# Nanobody mutants against an ArnR1-like protein from Nostoc

A phenylalanine near the target's N terminus stood out in the starting model, surrounded by side chains from the binder's framework, CDR2 and CDR3. The target was an ArnR1-like winged helix-turn-helix domain-containing protein from an unclassified Nostoc, and the binder was a nanobody (VHH). All structures here were modelled, and all effects on binding were computed from them rather than measured.

Target sequence: MDFNQIEKVFDIASKLIQSSEENPKLTVYHLIYDNAGLGHVELEQTLVLLKESDLISFRAKVFNDLDPIYLTHKGLQKYLQLRQARE

Starting nanobody: EVQLVESGGGVVQPGGSLRLSCAASGFTFSSYFMAWYRQAAGIERELIASIGTSGITARVDSVKGRFTISRDNSENTMYLQMNSLRAEDTGLYYCARTDGFTYPADYWGQGTLVTVSS

Here is the predicted structure of the unmutated complex.
Amino acid sequence: MDFNQIEKVFDIASKLIQSSEENPKLTVYHLIYDNAGLGHVELEQTLVLLKESDLISFRAKVFNDLDPIYLTHKGLQKYLQLRQARE
Amino acid sequence: EVQLVESGGGVVQPGGSLRLSCAASGFTFSSYFMAWYRQAAGIERELIASIGTSGITARVDSVKGRFTISRDNSENTMYLQMNSLRAEDTGLYYCARTDGFTYPADYWGQGTLVTVSS
């Protein structure tokens, strides 16, 4: 996969998580899938890389549609940095 | 002390192949992302490929289908297989350690020179 795809998926996931009304804030796999424009295998591998980078957190090894995905502390800091750079 | 030692650079004709190695020591190799950067003359060092702790890889478009990053955690070694080399691939190739694909490298090797010349 390329680095632009990884950044795109993080941007999608972090925005979905931060727009959540849940506590703690989360998104679910199918919402990322619906927005990413990727196949399941490629999306799942990208999510694993984001978890390994300590940007997101999830428990699933094989995703289903409702598996929850959270931002880590580092993920939230990166989201805030990206939001500030756009302002 | 963290050490990263690159090897395998050399002179090769366009269309040729090289395999670079990076021997790592002084840290838990399997716990870090590893990456290859390259620096051509007059250009800033650029990230070209990265490999995660589980072995999932990423690369820039310009090397897609030509370069393959890999790691052997039992040997504390990362590799870069470079195929279909072009003149624009000429430069110093650096092994680097990082905490993740979005993070800057925190340790670097000395670099190994790759020259693609007819």
């Amino acid at each position: 996969m390329d680095f632009n795809q990884i950044e795109k998926v993080f941007d999608i996931a972090s925005k979905l998580i931060q727009s959540s009304e849940e506590n703690p804030k989360l998104t679910v796999y199918h919402l990322i899938y619906d927005n990413a424009g990727l196949g399941h295998v490629e999306l799942e591998q990208t999510l694993v890389l984001l978890k390994e980078s300590d940007l997101i957190s999830f428990r699933a090894k094989v995703f289903n549609d409702l598996d929850p995905i959270y931002l880590t502390h580092k993920g939230l800091q990166k989201y805030l940095q990206l939001r500030q750079a756009r302002e | 002390e963290v050490q990263l030692v690159e090897s395998g650079g050399g002179v090769v004709q366009p269309g040729g192949s090289l395999r670079l190695s990076c021997a790592a020591s002084g840290f838990t190799f399997s716990s870090y992302f590893m990456a290859w950067y390259r620096q051509a003359a007059g250009i800033e060092r650029e990230l070209i490929a990265s490999i995660g702790t589980s072995g999932i890889t990423a690369r820039v478009d310009s090397v897609k289908g030509r370069f393959t990053i890999s790691r052997d955690n039992s040997e504390n070694t990362m590799y870069l297989q470079m195929n279909s080399l072009r003149a624009e691939d000429t430069g110093l190739y650096y092994c680097a350690r990082t905490d993740g694909f979005t993070y800057p490298a925190d340790y670097w090797g000395q670099g190994t020179l790759v020259t693609v010349s007819s």

Residues were numbered sequentially along each chain, not by an antibody scheme. Each mutant was made from, and compared with, the best design so far, called the reference.

## 1. Gly100Thr

Gly100, in CDR3, only grazed the target's Ser53. As a variant of the reference, Gly100Thr was predicted to be a weaker binder. The mutant could not be placed reliably on the target. The loop may have needed glycine's small size or backbone freedom.

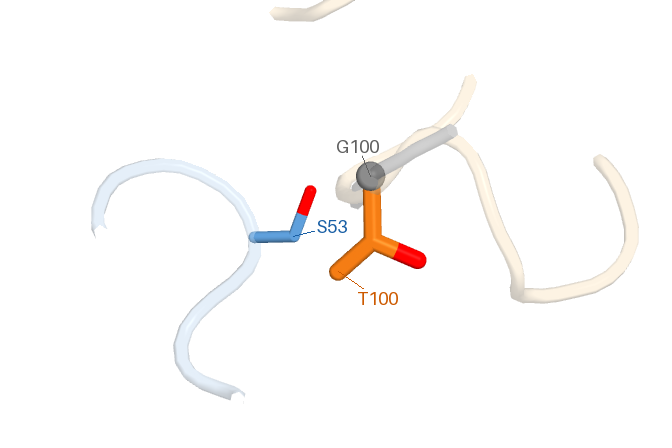
Gly100Thr beside target Ser53, with the old residue in gray, the new one in orange and the target in blue. The close-ups each come from a single predicted structure, whose polar contacts are dashed; only those that persist from model to model count as bonds in the text.

## 2. Thr102Ile

Thr102, in CDR3, rested against the target's Leu55 and Lys78. When evaluated, Thr102Ile was predicted to bind about as strongly as the reference, and it was not kept. Isoleucine also reached target Phe10, but binder Phe101 lost target Leu50 and binder Tyr103 lost target Lys74, perhaps cancelling the gain.

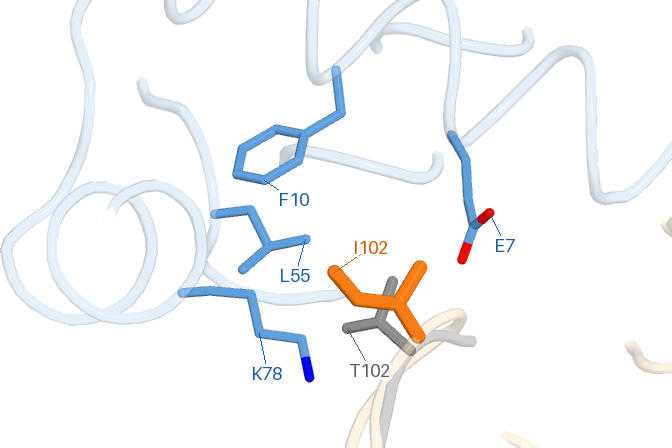
Thr102Ile with target Glu7, Phe10, Leu55 and Lys78.

## 3. Phe101Ser

Phe101, in CDR3, lay against the target's Phe3, Ile6 and Leu50, its backbone hydrogen-bonded to target Ser53. With Phe101Ser introduced, binding was expected to weaken. No dependable binding mode emerged, probably because a small polar side chain could not cover this hydrophobic patch.

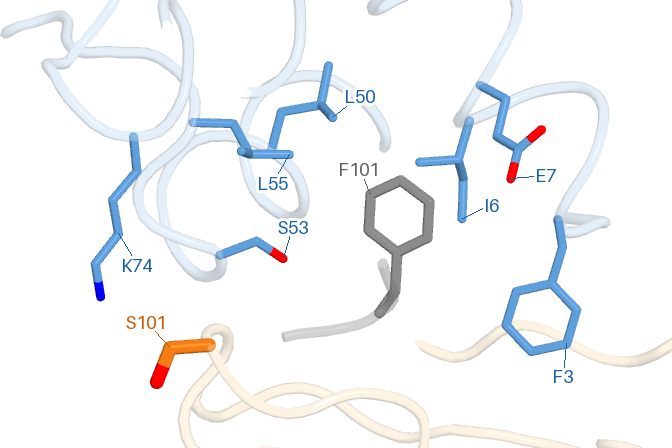
Phe101Ser laid onto the reference pose, near target Phe3, Ile6, Leu50 and Ser53.

## 4. Ile56Gln

Ile56, in CDR2, sat along a target helix at Gln45, Val48 and Leu49. The Ile56Gln variant was modelled as a weaker binder than the reference. Its placement was uncertain, but a polar amide would plausibly suit the valine and leucine poorly.

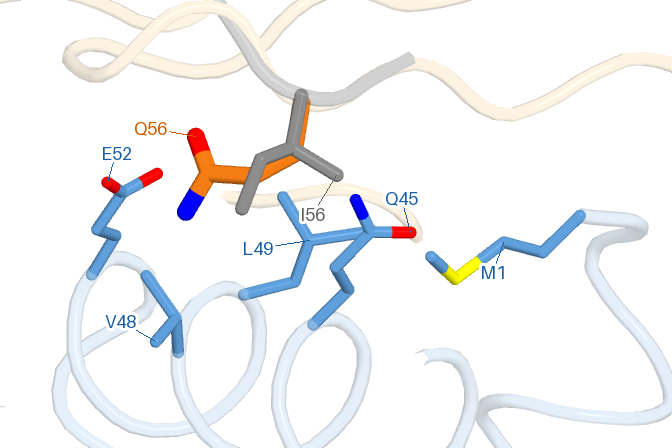
Ile56Gln laid onto the reference pose, near target Gln45, Val48 and Leu49.

## 5. Ile56Leu

Ile56Leu moved the branch point of the side chain facing target Gln45, Val48 and Leu49. On evaluation, its computed binding was weaker than the reference's. No convincing complex formed in the model. Since leucine is similarly hydrophobic, isoleucine's shape seemed to matter as well.

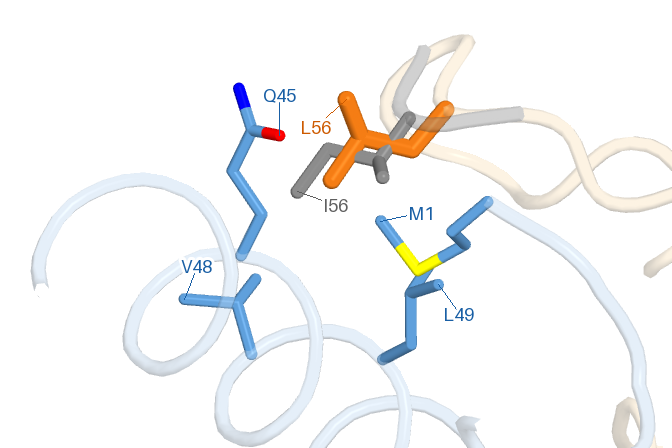
Ile56Leu with target Met1, Gln45, Val48 and Leu49.

## 6. Gly100Asn

Gly100Asn put an amide where the CDR3 glycine had brushed target Ser53. With this mutation, binding was predicted to weaken. The bound arrangement remained unresolved. As with threonine, a side chain may have crowded or reshaped the loop.

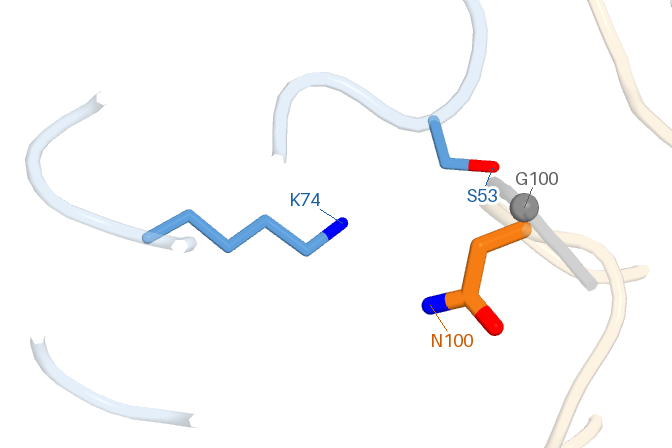
Gly100Asn with target Ser53 and Lys74.

## 7. Ala58Met

Ala58, in CDR2, touched the target's Met1 and Phe3. The Ala58Met variant was predicted to be a stronger binder and became the reference. Methionine gave up target Met1, kept Phe3 and reached Ile6 and Leu49, while binder Thr53 gained a hydrogen bond to target Glu52. The long, flexible side chain probably filled hydrophobic space that alanine had left empty.

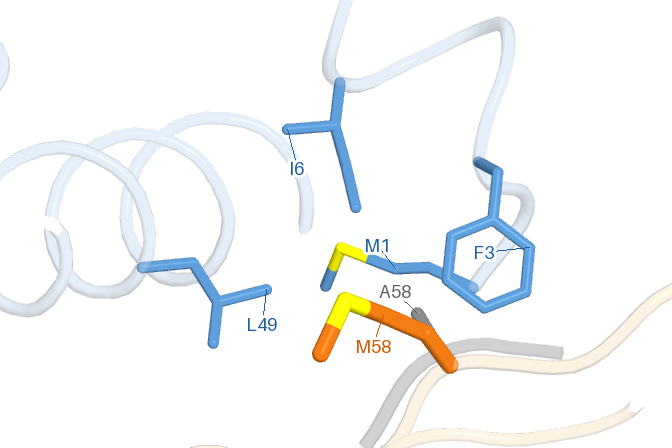
Ala58Met with target Met1, Phe3, Ile6 and Leu49.

## 8. Phe101Asp

Phe101 now contacted target Phe3, Ile6 and Glu7, retaining its backbone bond to Ser53. Phe101Asp was evaluated and predicted to bind far more weakly than the reference. It had no trustworthy placement. Like serine, aspartate removed the ring, and its charge may also have been repelled by target Glu7.

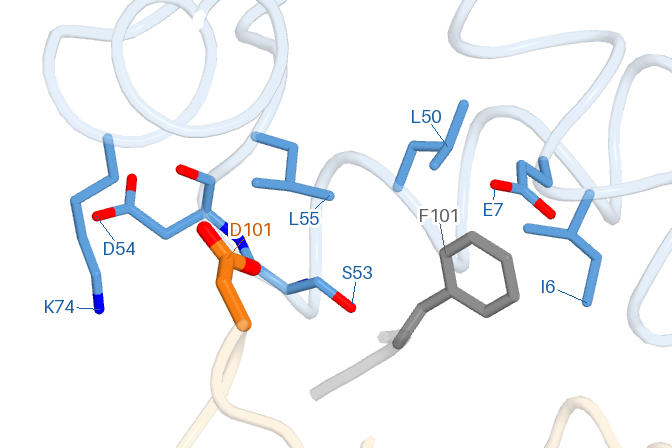
Phe101Asp laid onto the reference pose, near target Ile6, Glu7, Leu50 and Ser53.

## 9. Phe33Met

Phe33, in CDR1, leaned on the target's Leu49 and Glu52. Introducing Phe33Met was expected to weaken binding greatly. The model settled on no reliable orientation. Methionine is nonpolar too, which suggested that the flat, rigid ring mattered.

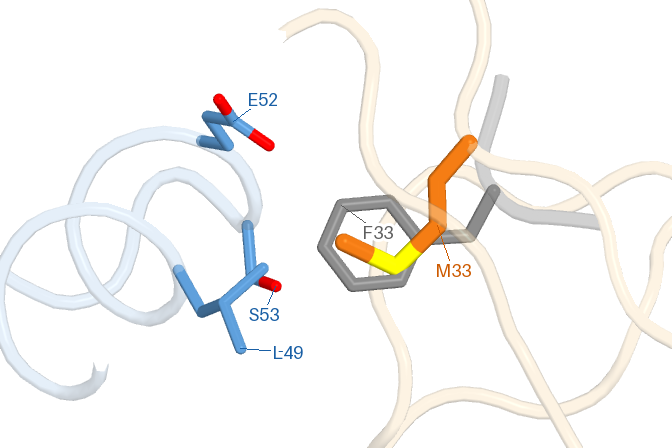
Phe33Met with target Leu49, Glu52 and Ser53.

## 10. Thr53Leu

The binder's Thr53, in CDR2, hydrogen-bonded to target Glu52 through both backbone and side chain. As a variant of the reference, Thr53Leu was a stronger predicted binder, and it was carried forward with Ala58Met. Leucine kept the backbone bond and lay against Glu52, although binder Tyr103 lost contact with target Leu55. Covering the glutamate's methylene groups may have been worth more than a hydrogen bond that water could replace.

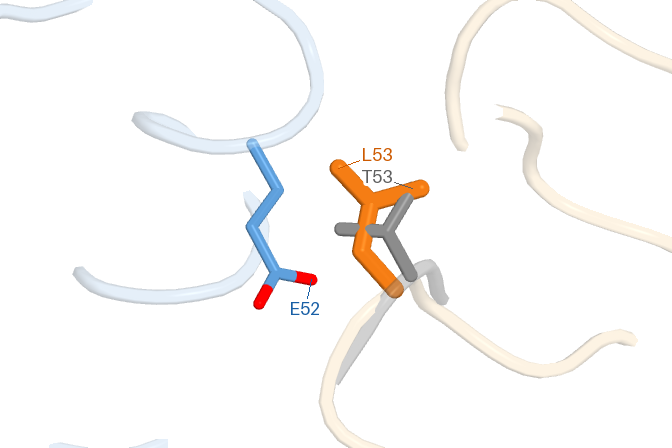
Thr53Leu beside target Glu52.

## 11. Ser54Leu

The neighbouring Ser54 also held target Glu52 through backbone and side-chain hydrogen bonds. Once evaluated, Ser54Leu showed far weaker computed binding than the reference. Its contacts could not be assigned with confidence. Unlike the hydroxyl at binder position 53, this one was probably needed to hold the carboxylate, though leucine's bulk could also have interfered.

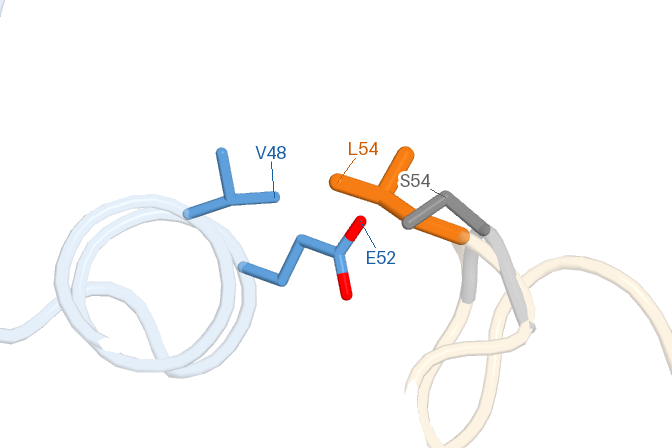
Ser54Leu laid onto the reference pose, near target Val48 and Glu52.

## 12. Thr102Gln

In this reference, Thr102 touched only the target's Lys78. With Thr102Gln introduced, binding was predicted to stay about the same, and the reference stood. A backbone hydrogen bond to Lys78 replaced the packing. Binder Phe101 gained target Phe3 but lost Leu50, and binder Arg59 lost its packing against target Met1. These exchanges apparently balanced out.

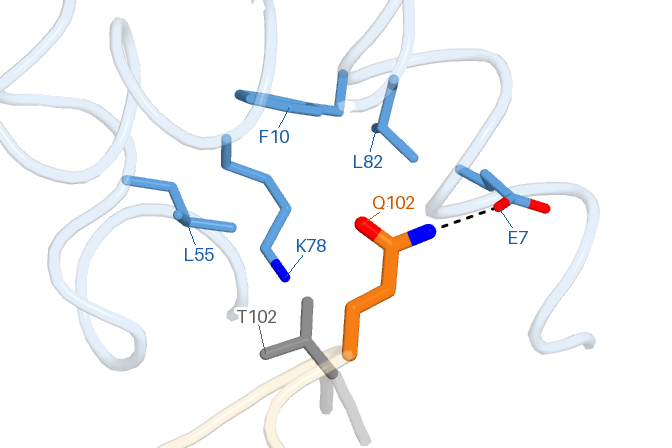
Thr102Gln with target Glu7, Phe10, Leu55, Lys78 and Leu82.

## 13. Phe33Trp

Phe33Trp enlarged the CDR1 ring that met target Leu49 and Glu52. This variant was modelled as a far weaker binder than the reference. No credible complex was obtained. Aromatic character alone seemed insufficient, and the indole may have been too large for the space.

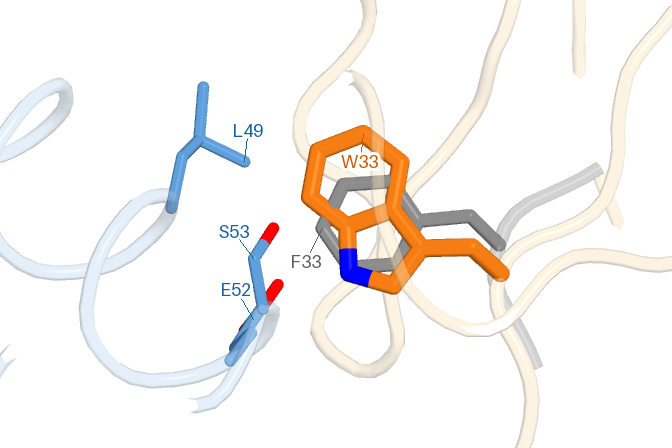
Phe33Trp with target Leu49, Glu52 and Ser53.

## 14. Thr102Leu

Thr102Leu replaced the CDR3 threonine resting on target Lys78. On evaluation, it was predicted to bind more strongly and became the reference. Leucine contacted target Glu7, Phe10 and Lys78, with a backbone hydrogen bond to the lysine. Binder Phe101 regained target Phe3, and binder Tyr103 regained target Leu55. Isoleucine had also reached Phe10, in an earlier background, so leucine's advantage may have been doing so while its neighbours stayed well seated.

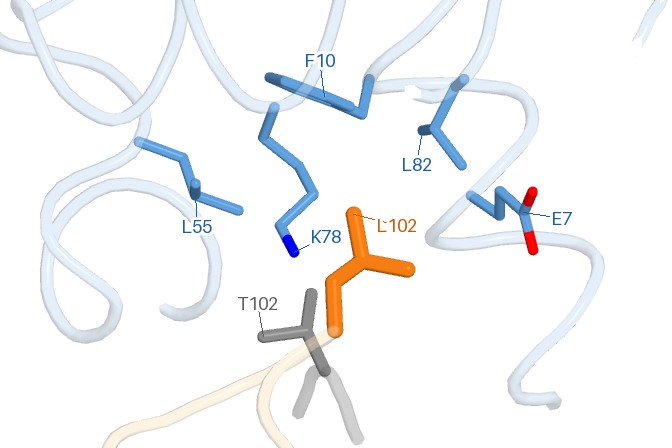
Thr102Leu with target Glu7, Phe10, Leu55, Lys78 and Leu82.

## 15. Leu102Asp

Leu102Asp placed a carboxylate where leucine met target Glu7, Phe10 and Lys78. With this mutation, binding was expected to weaken sharply. Aspartate formed a salt bridge with Lys78, but it lost Phe10 and sat near the negatively charged Glu7. Binder Phe101 exchanged target Phe3 for packing against Ser53 and Leu55. Repulsion and lost hydrophobic contact probably outweighed the salt bridge.

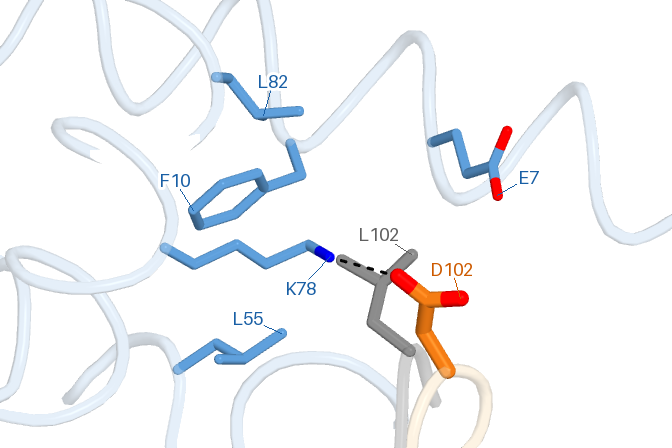
Leu102Asp with target Glu7, Phe10, Leu55, Lys78 and Leu82.

## 16. Ile56Thr

Ile56 still spanned the target's Gln45, Val48 and Leu49. As a variant of the reference, Ile56Thr was a far weaker predicted binder. Threonine touched only Leu49, and binder Leu102 lost target Glu7. Although branched like isoleucine, threonine likely lacked the nonpolar reach to cover this stretch of helix.

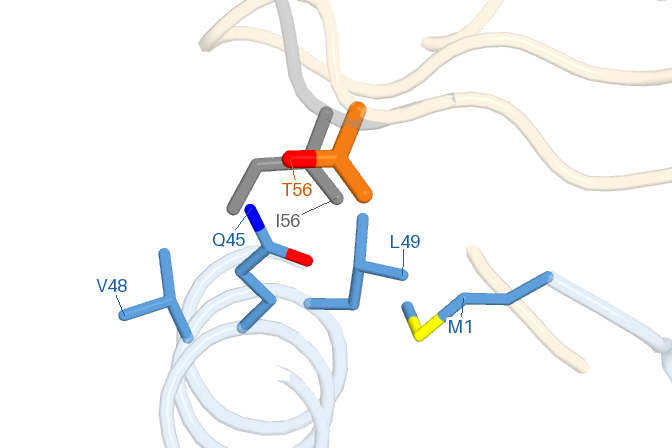
Ile56Thr with target Met1, Gln45, Val48 and Leu49.

## 17. Phe33Asn

Phe33Asn exchanged the ring against target Leu49 and Glu52 for a small amide. When evaluated, it was predicted to bind far more weakly than the reference. Its position on the target was unclear. Together with methionine and tryptophan, it suggested a close fit to phenylalanine's size and shape.

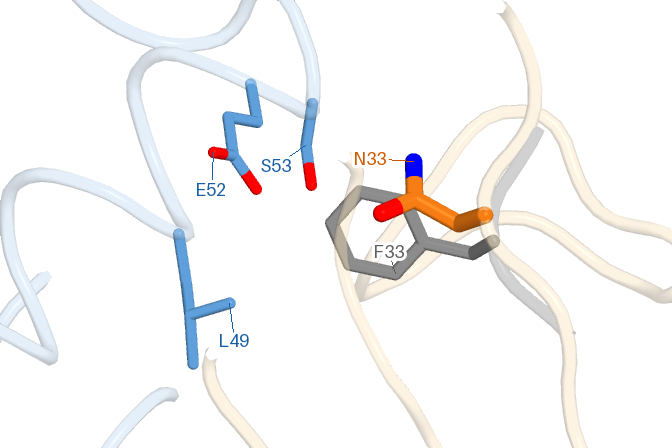
Phe33Asn with target Leu49, Glu52 and Ser53.

## 18. Ser50Phe

Ser50, in CDR2, touched the target's Phe3. With Ser50Phe introduced, binding was predicted to weaken. Yet the ring reached target Phe3, Ile6 and Leu49, and binder Met58 and Tyr103 gained target Asp2 and Lys78, respectively. Meanwhile, binder Thr57 lost its backbone pairing with target Met1, and binder Leu102 lost target Glu7. The ring may have crowded a patch that Met58 already occupied.

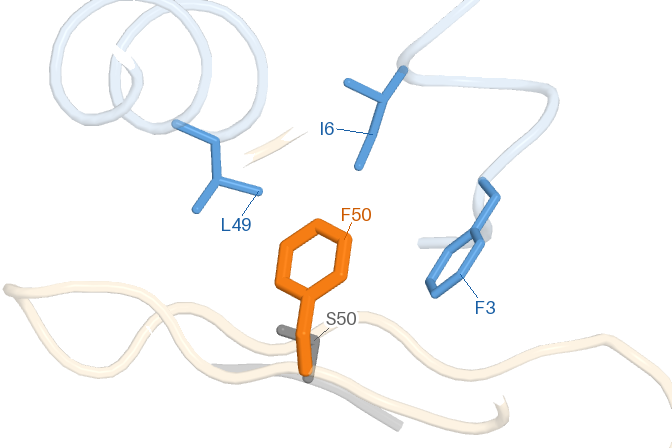
Ser50Phe with target Phe3, Ile6 and Leu49.

## The best design and what the target favored

The best design carried Ala58Met, Thr53Leu and Thr102Leu. It was predicted to bind far better than the start, and its interface was modelled with confidence.

Final nanobody: EVQLVESGGGVVQPGGSLRLSCAASGFTFSSYFMAWYRQAAGIERELIASIGLSGITMRVDSVKGRFTISRDNSENTMYLQMNSLRAEDTGLYYCARTDGFLYPADYWGQGTLVTVSS

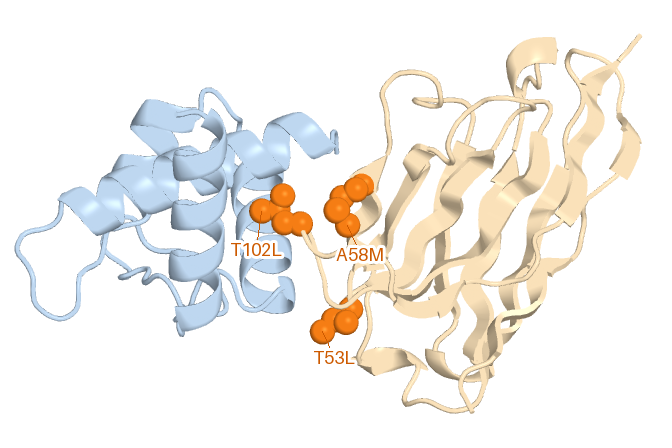
The whole final complex, with the target in pale blue, the binder in pale orange and side chains that differ from the start as orange spheres.

The predictions favored well-fitted hydrophobic cover of the target's helices. The binder's Met58 and Phe101 covered target Phe3 and Ile6, with framework Leu47 and Val60 also against Phe3. Binder position 56 preferred isoleucine against target Val48 and Leu49, position 33 phenylalanine against Leu49 and Glu52, and position 102 leucine against Phe10 and Lys78.

The favored design also held target Glu52 with the binder's Ser54 hydroxyl and CDR2 backbone, with Leu53 packed alongside. Binder Thr57 and Arg59 paired backbone to backbone with target Met1, though neither was mutated.

The predictions disfavored aspartate at binder positions 101 and 102, near target Glu7, as well as polar replacements for Phe33, Ile56 or Phe101 and added bulk at Ser50, Ser54 or Gly100. Even conservative hydrophobic swaps at positions 33 and 56 weakened computed binding, so this target appeared to want a matching shape as well as a nonpolar surface.